Fitting a nanobody to the loops of serine acetyltransferase

How does a binder grip a surface where greasy side chains sit among charged ones? This site on bacterial serine acetyltransferase is mostly loops, mixing leucine, valine and proline with arginine, lysine and acidic residues. Covering the nonpolar parts can pay, but any polar group buried along the way needs a partner to replace the water it loses.

The target sequence: MSLKECFTLDIYSRTKNFPGFGFILKNLIFDPGYRVVVYYRLSIFFKRLQFLKLFFYLISKLIIIRLCRVPGVELRTQFDIGEDLKVYHPHDIVIGAGARVGKNVTIFNGVTLGARILKELDETQENLTRYPVVGDGVTIFSGAKIIGPVTVGNNSIVGANSVVNKSFPERSVIAGAPARLITIRKGGSQ

The starting nanobody: QVQLQESGGGLVQAGGSLKLSCTASGLDVSENILGWFRQIARKKREFVASIYPYVPRTNYLDSVKGRFIISRDDAKNTLYLQMNSLKPEDTAVYYCAALVTLEDGGPAHDKLYWGQGTQVTVSS

Backbone model:
């Protein structure tokens, strides 16, 4: 991921052409959801620079602490989040260290992608298998909690305040606490 | 009852390839997170690879990334690990694992099932 991509990866779906500087600046000023995603991309960019690793690691941590913690957004995942991440009302959002998030995902305020404890595994790299995987094109409405080693299939919708503690196939409409399948969306169209 | 049975282990020269299989019964490989772990002598089991249901997502230990390929065959209810460019440090007992979410009228909970293991030995 290049420095330029930190600003462009999450805005492609908003324009038919390559986004110019003015369009990027407008969204940085007026779209707080886009802004916190850009800060997340920048933190990853600096963390991954190989020369002067300690210096760029510290810059990455400063970005996360100062620019994400203040609005209450914790994008802690060690994995790449797919392009065109849309964040609406960037408050009280937690994406845990082992969570995986696909392309074209939409996340509202109060969403948590969190771990569940597996007593059989040590607190090592195995912790990363205790987190959810969210497929491409998933929409996660306000306050939904997706917890544990579960998969939300591509193009699914997770209803507001749902607690997702099991896996669901693609195009699922999921709601409730505990969440249950409401219906399967028809393929081929929105 | 969930059972996992590994096969395909053996002795191979460095640079060689080996394909492990894990046949499952009592669970559906298409609905569960599956993975491979390995245990080098006198060490704790370490994660090697995992594959997720419903999305084309896999996860790999950094040292095997690009050399190992996890896959599954839903029709045969079987998990695979294709191991290429094998190194002596890959010598271990390899375990198939399945993470099964259980619901019994209360909140869902998880159980991790293990196979018996298959020995892979890579000679220099």
């Amino acid at each position: 991921m290049s420095l330029k991509e930190c600003f462009t990866l999450d805005i492609y779906s908003r324009t038919k052409n390559f986004p110019g500087f003015g369009f990027i600046l407008k969204n940085l000023i007026f779209d707080p959801g886009y802004r916190v995603v850009v800060y997340y991309r920048l933190s990853i960019f600096f963390k991954r620079l190989q020369f002067l690793k300690l210096f760029f690691y510290l810059i990455s941590k400063l970005i996360i602490i100062r620019l994400c913690r203040v609005p209450g957004v914790e994008l802690r995942t060690q994995f790449d989040i797919g392009e065109d991440l849309k964040v609406y009302h960037p408050h009280d959002i937690v994406i845990g260290a082992g969570a995986r998030v696909g392309k074209n995902v939409t996340i509202f305020n109060g969403v948590t992608l969190g771990a569940r404890i597996l007593k059989e595994l040590d607190e090592t790299q195995e912790n990363l298998t205790r987190y959810p995987v969210v497929g491409d094109g998933v929409t996660i409405f306000s306050g939904a909690k997706i917890i544990g080693p579960v998969t939300v299939g591509n193009n699914s919708i997770v209803g507001a305040n749902s607690v997702v503690n099991k896996s669901f196939p693609e195009r699922s409409v999921i709601a409730g606490a505990p969440a249950r399948l409401i219906t399967i969306r028809k393929g081929g169209s929105q | 009852q969930v059972q996992l049975q590994e096969s395909g282990g053996g002795l191979v020269q460095a640079g060689g390839s080996l394909k492990l299989s894990c046949t499952a019964s009592g669970l559906d490989v298409s609905e569960n997170i599956l993975g491979w772990f390995r245990q080098i002598a006198r060490k704790k089991r370490e994660f090697v690879a995992s594959i997720y249901p419903y999305v084309p997502r896999t996860n790999y230990l950094d040292s095997v990334k690009g050399r190992f390929i996890i896959s599954r065959d839903d029709a045969k209810n079987t998990l695979y690990l294709q191991m290429n460019s094998l190194k002596p440090e890959d010598t271990a007992v390899y375990y198939c694992a399945a993470l099964v979410t259980l619901e019994d009228g209360g909140p869902a909970h998880d159980k991790l099932y293990w196979g018996q293991g298959t020995q892979v030995t890579v000679s220099s």

Every structure and outcome here is a computed prediction, plausible but untested by experiment. Residues are numbered sequentially along each chain, without an antibody numbering scheme. Each round mutates the incumbent, the best nanobody so far.

Round 1. The nanobody with aspartate 28 changed to threonine is predicted to be a comparable hit to the starting design. Neither side chain at this CDR1 position makes steady contact with the target, so removing the charge plausibly matters little. The starting design remains the incumbent.

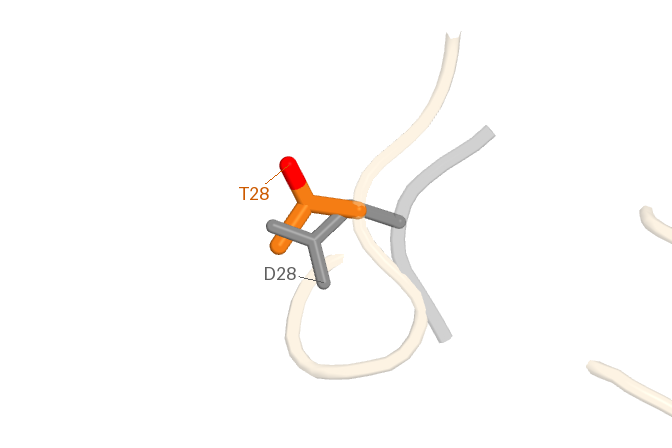
Aspartate 28 to threonine, with no target residue near enough to draw; close-ups show the old side chain in gray, the new in orange and target residues in blue. Throughout, dashed lines are the polar contacts of just the one model drawn; the text goes by what most predictions agree on, which may be fewer bonds.

Round 2. With serine 50 to asparagine and leucine 99 to valine, the modelled affinity is higher than the incumbent's. In CDR2, Ser50 only grazes the target's Thr129, whereas the longer Asn50 hydrogen-bonds to the backbone of target Leu128. In CDR3, Val99 rests on target Leu118 and Pro149, just as leucine does. The new bond is an appealing explanation, but this round cannot separate the mutations. Both carry forward.

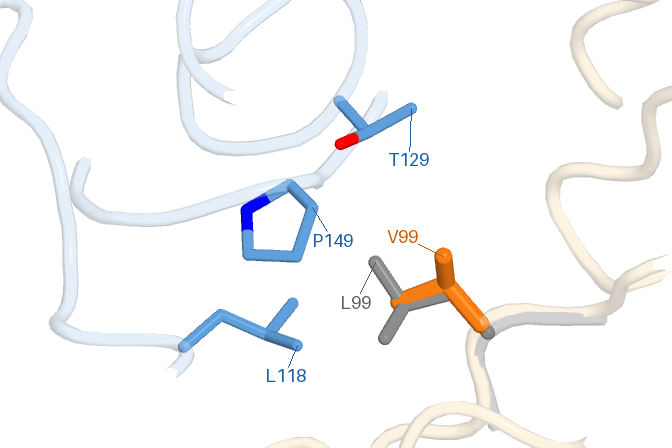
Leucine 99 to valine, with target Leu118, Thr129 and Pro149.

Round 3. Judged against the incumbent, aspartate 110 to serine confers no real change in predicted binding. This CDR3 aspartate forms a salt bridge with target Arg116 and lies against Leu118 and Pro149, while serine merely brushes Arg116 and Asn165. New contacts may compensate, including a salt bridge from the binder's Glu103 to target Lys166. The incumbent stays.

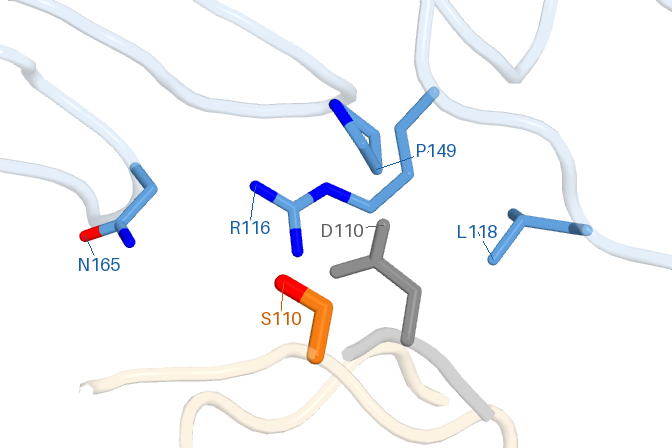
Aspartate 110 to serine, with target Arg116, Leu118, Pro149 and Asn165.

Round 4. Combining tyrosine 54 to threonine with leucine 112 to methionine gives a far weaker predicted hit. In the incumbent, Tyr54 of CDR2 lies across target Ser167, Phe168 and Pro169, and Leu112 of CDR3 meets target Glu120 and Leu121. The variant cannot be placed reliably on the target. Losing a broad ring looks more drastic than exchanging flexible nonpolar chains, though either could contribute. Neither is kept.

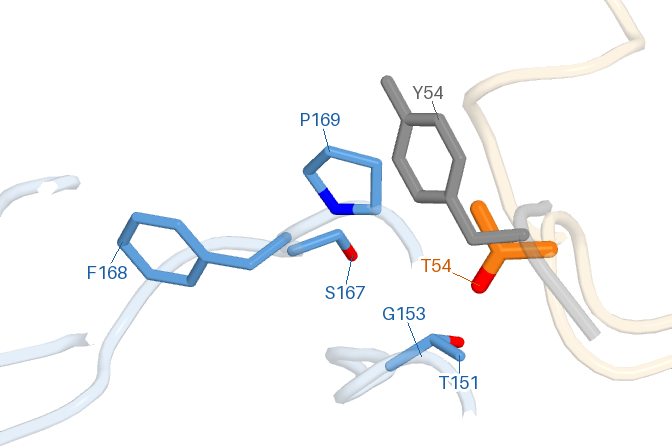
Tyrosine 54 to threonine, with target Thr151, Ser167, Phe168 and Pro169.

Round 5. With aspartate 28 to threonine and arginine 57 to serine, affinity is expected to rise. Position 28 still has no steady partner. In CDR2, Arg57 forms a salt bridge with target Asp80 but also presses against the like-charged Arg100. Ser57 settles on target Val133, and the binder's Tyr52 gains a hydrogen bond to the backbone of target Tyr131. Since Thr28 alone was neutral, relief of crowding and repulsion at 57 is the likelier cause. Both mutations enter the incumbent.

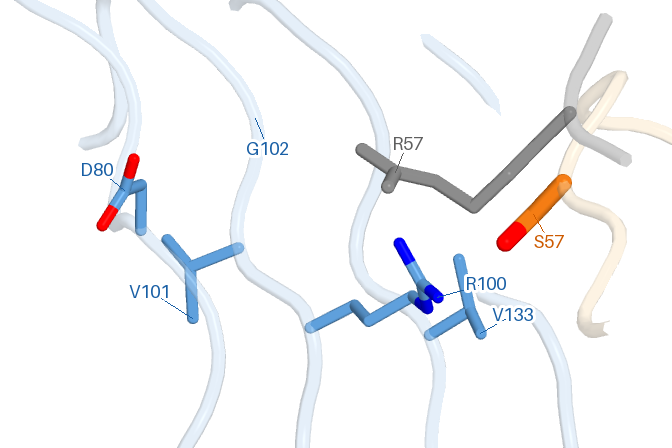
Arginine 57 to serine, with target Asp80, Arg100 and Val133.

Round 6. Leucine 112 to glutamine leaves predicted binding about where it was. Glutamine keeps contact with target Leu121 and hydrogen-bonds to the backbone of target Glu126 and Leu128. Elsewhere, the binder's Asn50 and Trp114 lose hydrogen bonds to target Thr129 and Glu120, respectively, so gains and losses may cancel. Leucine stays.

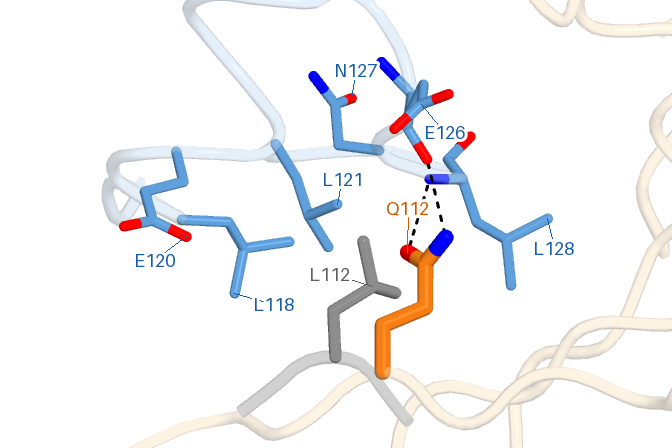
Leucine 112 to glutamine, with target Glu120, Leu121, Glu126 and Leu128.

Round 7. A nanobody carrying tyrosine 54 to aspartate and aspartate 110 to serine is a much weaker hit in the predictions, and no dependable bound arrangement emerges. Ser110 was tolerated earlier, so suspicion falls on Asp54. A short, charged side chain is a poor substitute for a ring lying against target Phe168 and Pro169. The pair is dropped.

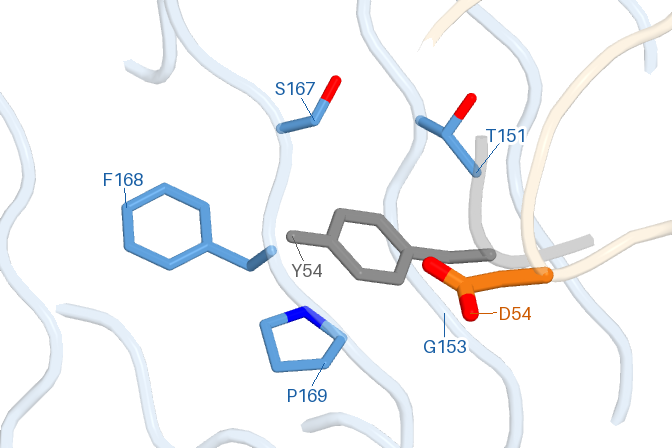
Tyrosine 54 to aspartate, with target Thr151, Ser167, Phe168 and Pro169.

Round 8. For valine 99 to leucine, the computed affinity exceeds the incumbent's. Both residues touch target Leu118 and Pro149, but the larger leucine may fill that nonpolar space better. The binder's framework Phe47 also gains contact with target Thr129, while Asn50 loses its bond there. This reversion carries forward, and it suggests that Asn50 drove the gain in round 2.

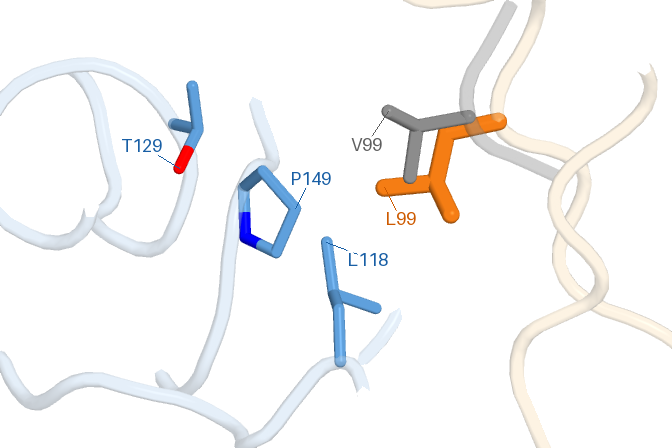
Valine 99 to leucine, with target Leu118, Thr129 and Pro149.

Round 9. Against the incumbent, proline 53 to leucine confers diminished predicted binding. This CDR2 position keeps its backbone hydrogen bond to target Thr151, but the side chain leaves Thr151 for Ser167. Proline probably offers both a closer fit and a stiffer loop, and it is retained.

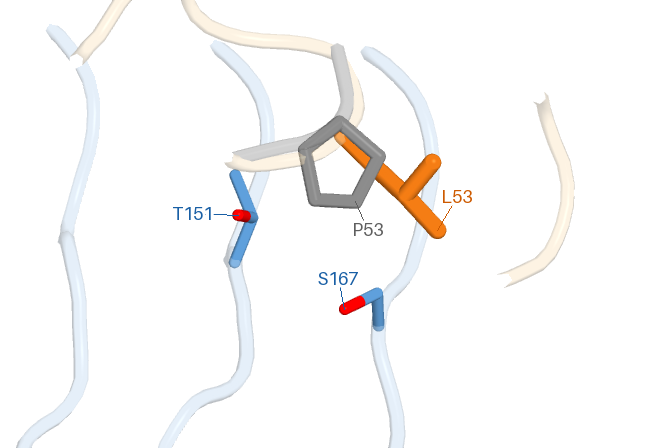
Proline 53 to leucine, with target Thr151 and Ser167.

Round 10. Pairing proline 53 to glutamate with threonine 101 to leucine yields a far weaker modelled hit. Glu53 preserves the backbone bond to target Thr151 but loses the packing against it. In CDR3, Thr101 hydrogen-bonds to the backbone of target Asn165 and touches Lys166; leucine has no side-chain hydroxyl and leans on target Arg116 instead. Either loss could hurt, and both mutations are discarded.

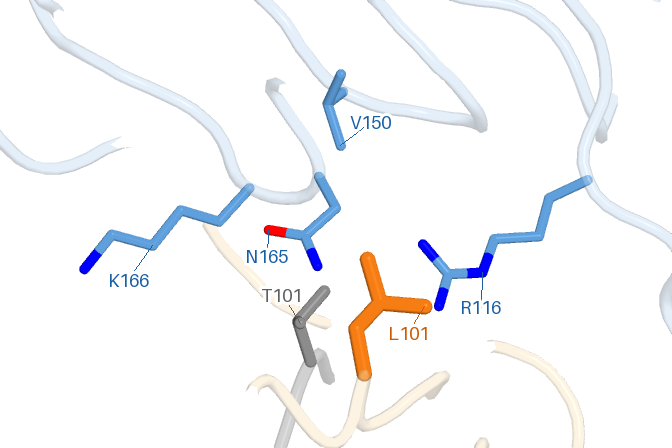
Threonine 101 to leucine, with target Arg116, Val150, Asn165 and Lys166.

Round 11. With tyrosine 52 to phenylalanine and threonine 58 to aspartate, both in CDR2, predicted affinity is far lower. Lacking the hydroxyl, Phe52 loses the bond to the backbone of target Tyr131, along with contact to Pro149 and Val150, and keeps only Val133. Asp58 loses the backbone hydrogen bond that Thr58 makes to target Arg100. The hydroxyl may anchor the ring, but the blame cannot be divided. The incumbent holds.

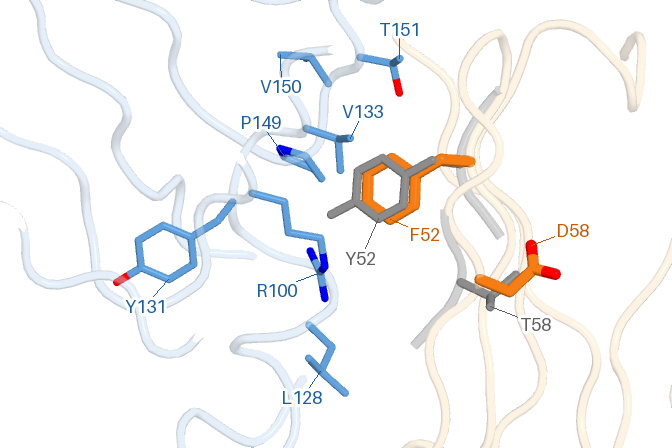
Tyrosine 52 to phenylalanine and threonine 58 to aspartate, with target Arg100, Tyr131, Val133, Pro149 and Val150.

Round 12. Tyrosine 54 to arginine, together with leucine 112 to threonine, sharply reduces predicted binding. The variant has no convincing position on the target. Arginine is large, but its flexible, charged chain presumably fits target Phe168 and Pro169 poorly, and the shorter Thr112 might also fall short of target Leu121. Neither is adopted.

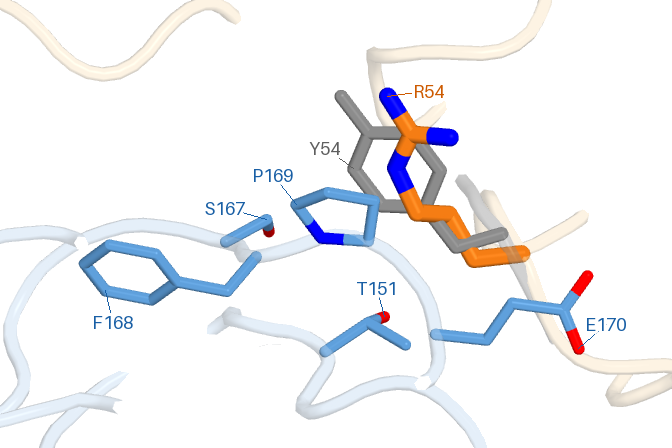
Tyrosine 54 to arginine, with target Ser167, Phe168, Pro169 and Glu170.

Round 13. The nanobody with serine 57 to tyrosine and alanine 108 to proline is predicted to be a weaker hit. Tyr57 adds contact with target Arg100, and Pro108 in CDR3 sits more fully on target Asn165. However, the binder's Tyr52 loses its hold on target Tyr131, Pro149 and Val150, bonding to the Leu128 backbone instead. That rearrangement may outweigh the added packing. The incumbent is unchanged.

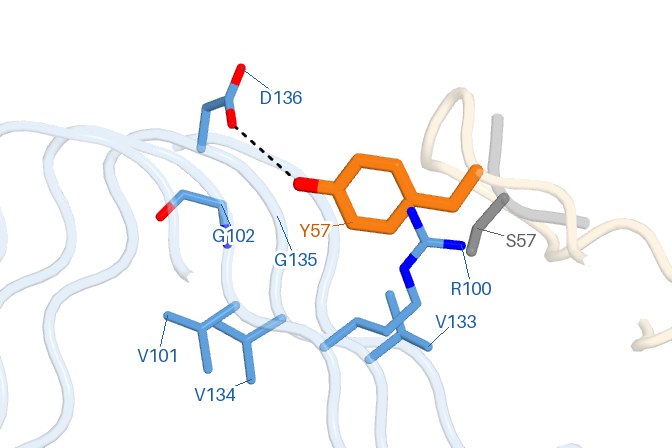
Serine 57 to tyrosine, with target Arg100, Val133 and Asp136.

Round 14. With tyrosine 54 to arginine alone, the expected affinity is far below the incumbent's. Again no reliable complex appears, this time with Leu112 intact. Replacing the ring that covers target Thr151, Ser167, Phe168 and Pro169 is therefore enough to account for round 12. Tyrosine stays.

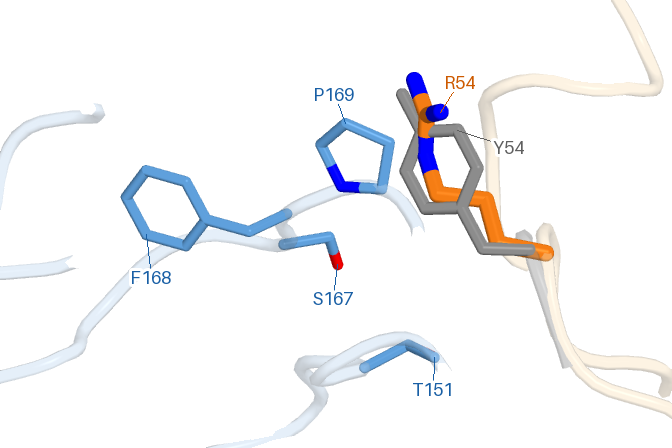
Tyrosine 54 to arginine, with target Thr151, Ser167, Phe168 and Pro169.

Round 15. On the current incumbent, aspartate 110 to serine confers improved predicted binding. Serine gives up the salt bridge to target Arg116 and the contact with Leu118, and nothing new appears, so the contacts do not explain the gain. The same mutation was neutral in round 3, which suggests that its effect depends on the surrounding sequence. Ser110 carries forward.

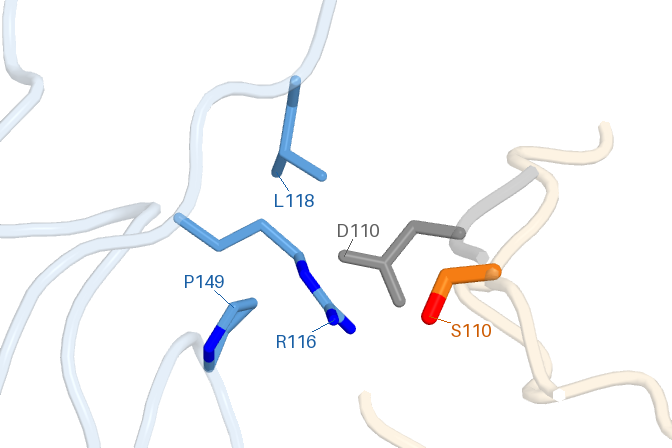
Aspartate 110 to serine, with target Arg116, Leu118 and Pro149.

Round 16. Serine 57 to tyrosine by itself makes a weaker predicted hit. The ring reaches target Arg100 as well as Val133, and the binder's Thr58 gains a backbone bond to Arg100. Yet the binder's Tyr52 again lets go of target Tyr131, Pro149 and Val150. Bulk at 57 appears to dislodge a more valuable neighbor, so serine remains.

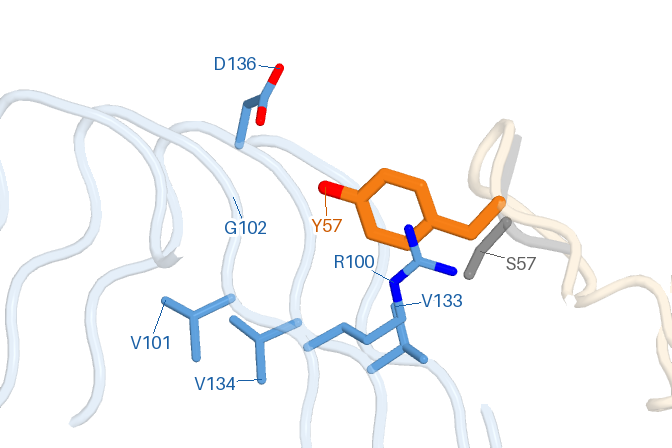
Serine 57 to tyrosine, with target Arg100, Val133 and Val134.

Round 17. For tyrosine 54 to phenylalanine, the modelled affinity is about the same as the incumbent's. Phenylalanine covers the same target residues, Ser167, Phe168 and Pro169, which implies that the ring does the work and the hydroxyl adds little. The incumbent keeps its tyrosine.

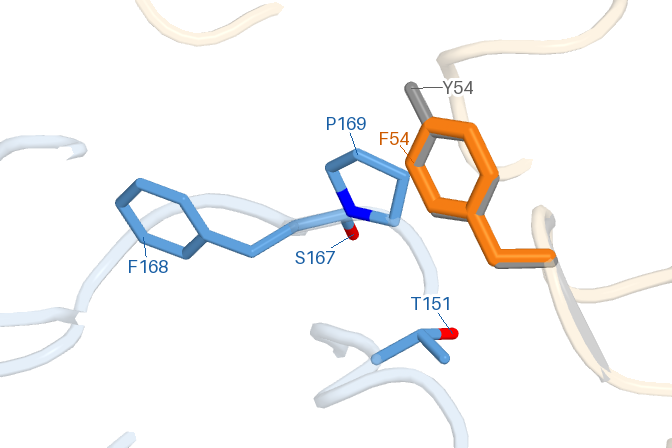
Tyrosine 54 to phenylalanine, with target Thr151, Ser167, Phe168 and Pro169.

Round 18. Serine 57 to tyrosine plus glutamate 103 to threonine lowers predicted binding relative to the incumbent. Tyr57 brings the same loss of the binder's Tyr52 contacts, and in CDR3, Thr103 cannot replace glutamate's salt bridge to target Lys166. Because Tyr57 is unfavorable alone, the value of that bridge remains uncertain. Neither mutation is kept.

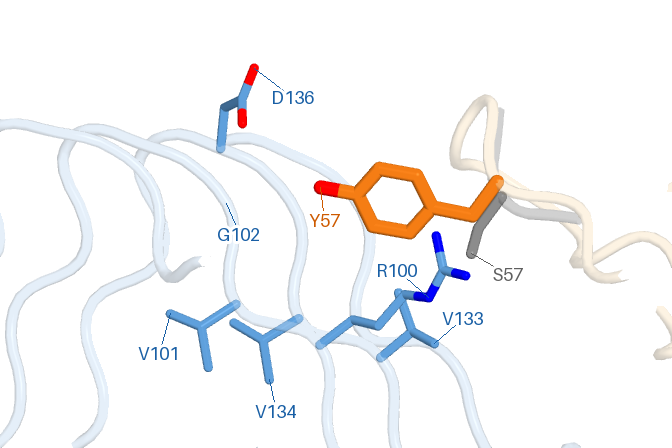
Serine 57 to tyrosine, with target Arg100, Val133 and Asp136.

The best design overall comes from round 15 and carries Thr28, Asn50, Ser57 and Ser110. It is predicted to bind far better than the starting nanobody, with a confidently modelled interface.

Its sequence: QVQLQESGGGLVQAGGSLKLSCTASGLTVSENILGWFRQIARKKREFVANIYPYVPSTNYLDSVKGRFIISRDDAKNTLYLQMNSLKPEDTAVYYCAALVTLEDGGPAHSKLYWGQGTQVTVSS

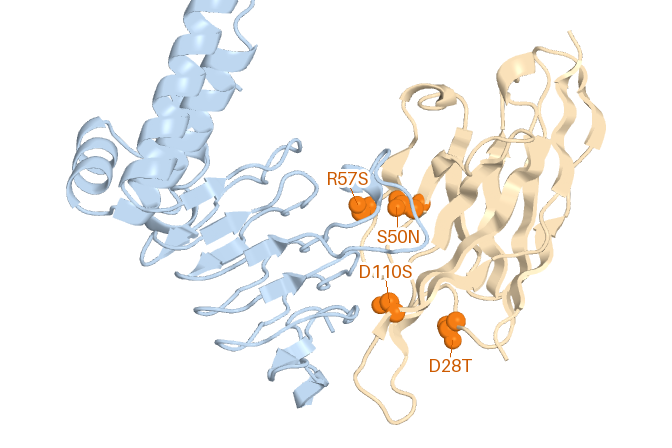
The final complex, with the target in pale blue, the binder in pale orange and side chains that differ from the start as orange spheres.

So what does this target want? The predictions favor an aromatic ring at binder position 54, either tyrosine or phenylalanine, over target Ser167, Phe168 and Pro169. They favor proline at 53 against target Thr151, and a small residue at 57 that leaves Tyr52 in place on target Tyr131, Val133, Pro149 and Val150. Asparagine at 50, reaching the backbone of target Leu128, probably helps as well.

In CDR3, leucine is preferred to valine at 99, against target Leu118 and Pro149, and serine matches or beats aspartate at 110. Position 112 accepts leucine or glutamine beside target Leu121, which the framework's Phe37 and Trp114 also cover. Binder Thr101 and Glu103 meet target Lys166 and are sensible to keep, though neither was tested alone.

The predictions argue against small or charged residues at 54, replacing Pro53, and bulky or positive side chains at 57, next to target Arg100. They also counsel against trusting a salt bridge on sight, since the best design gives up those made by Arg57 and Asp110.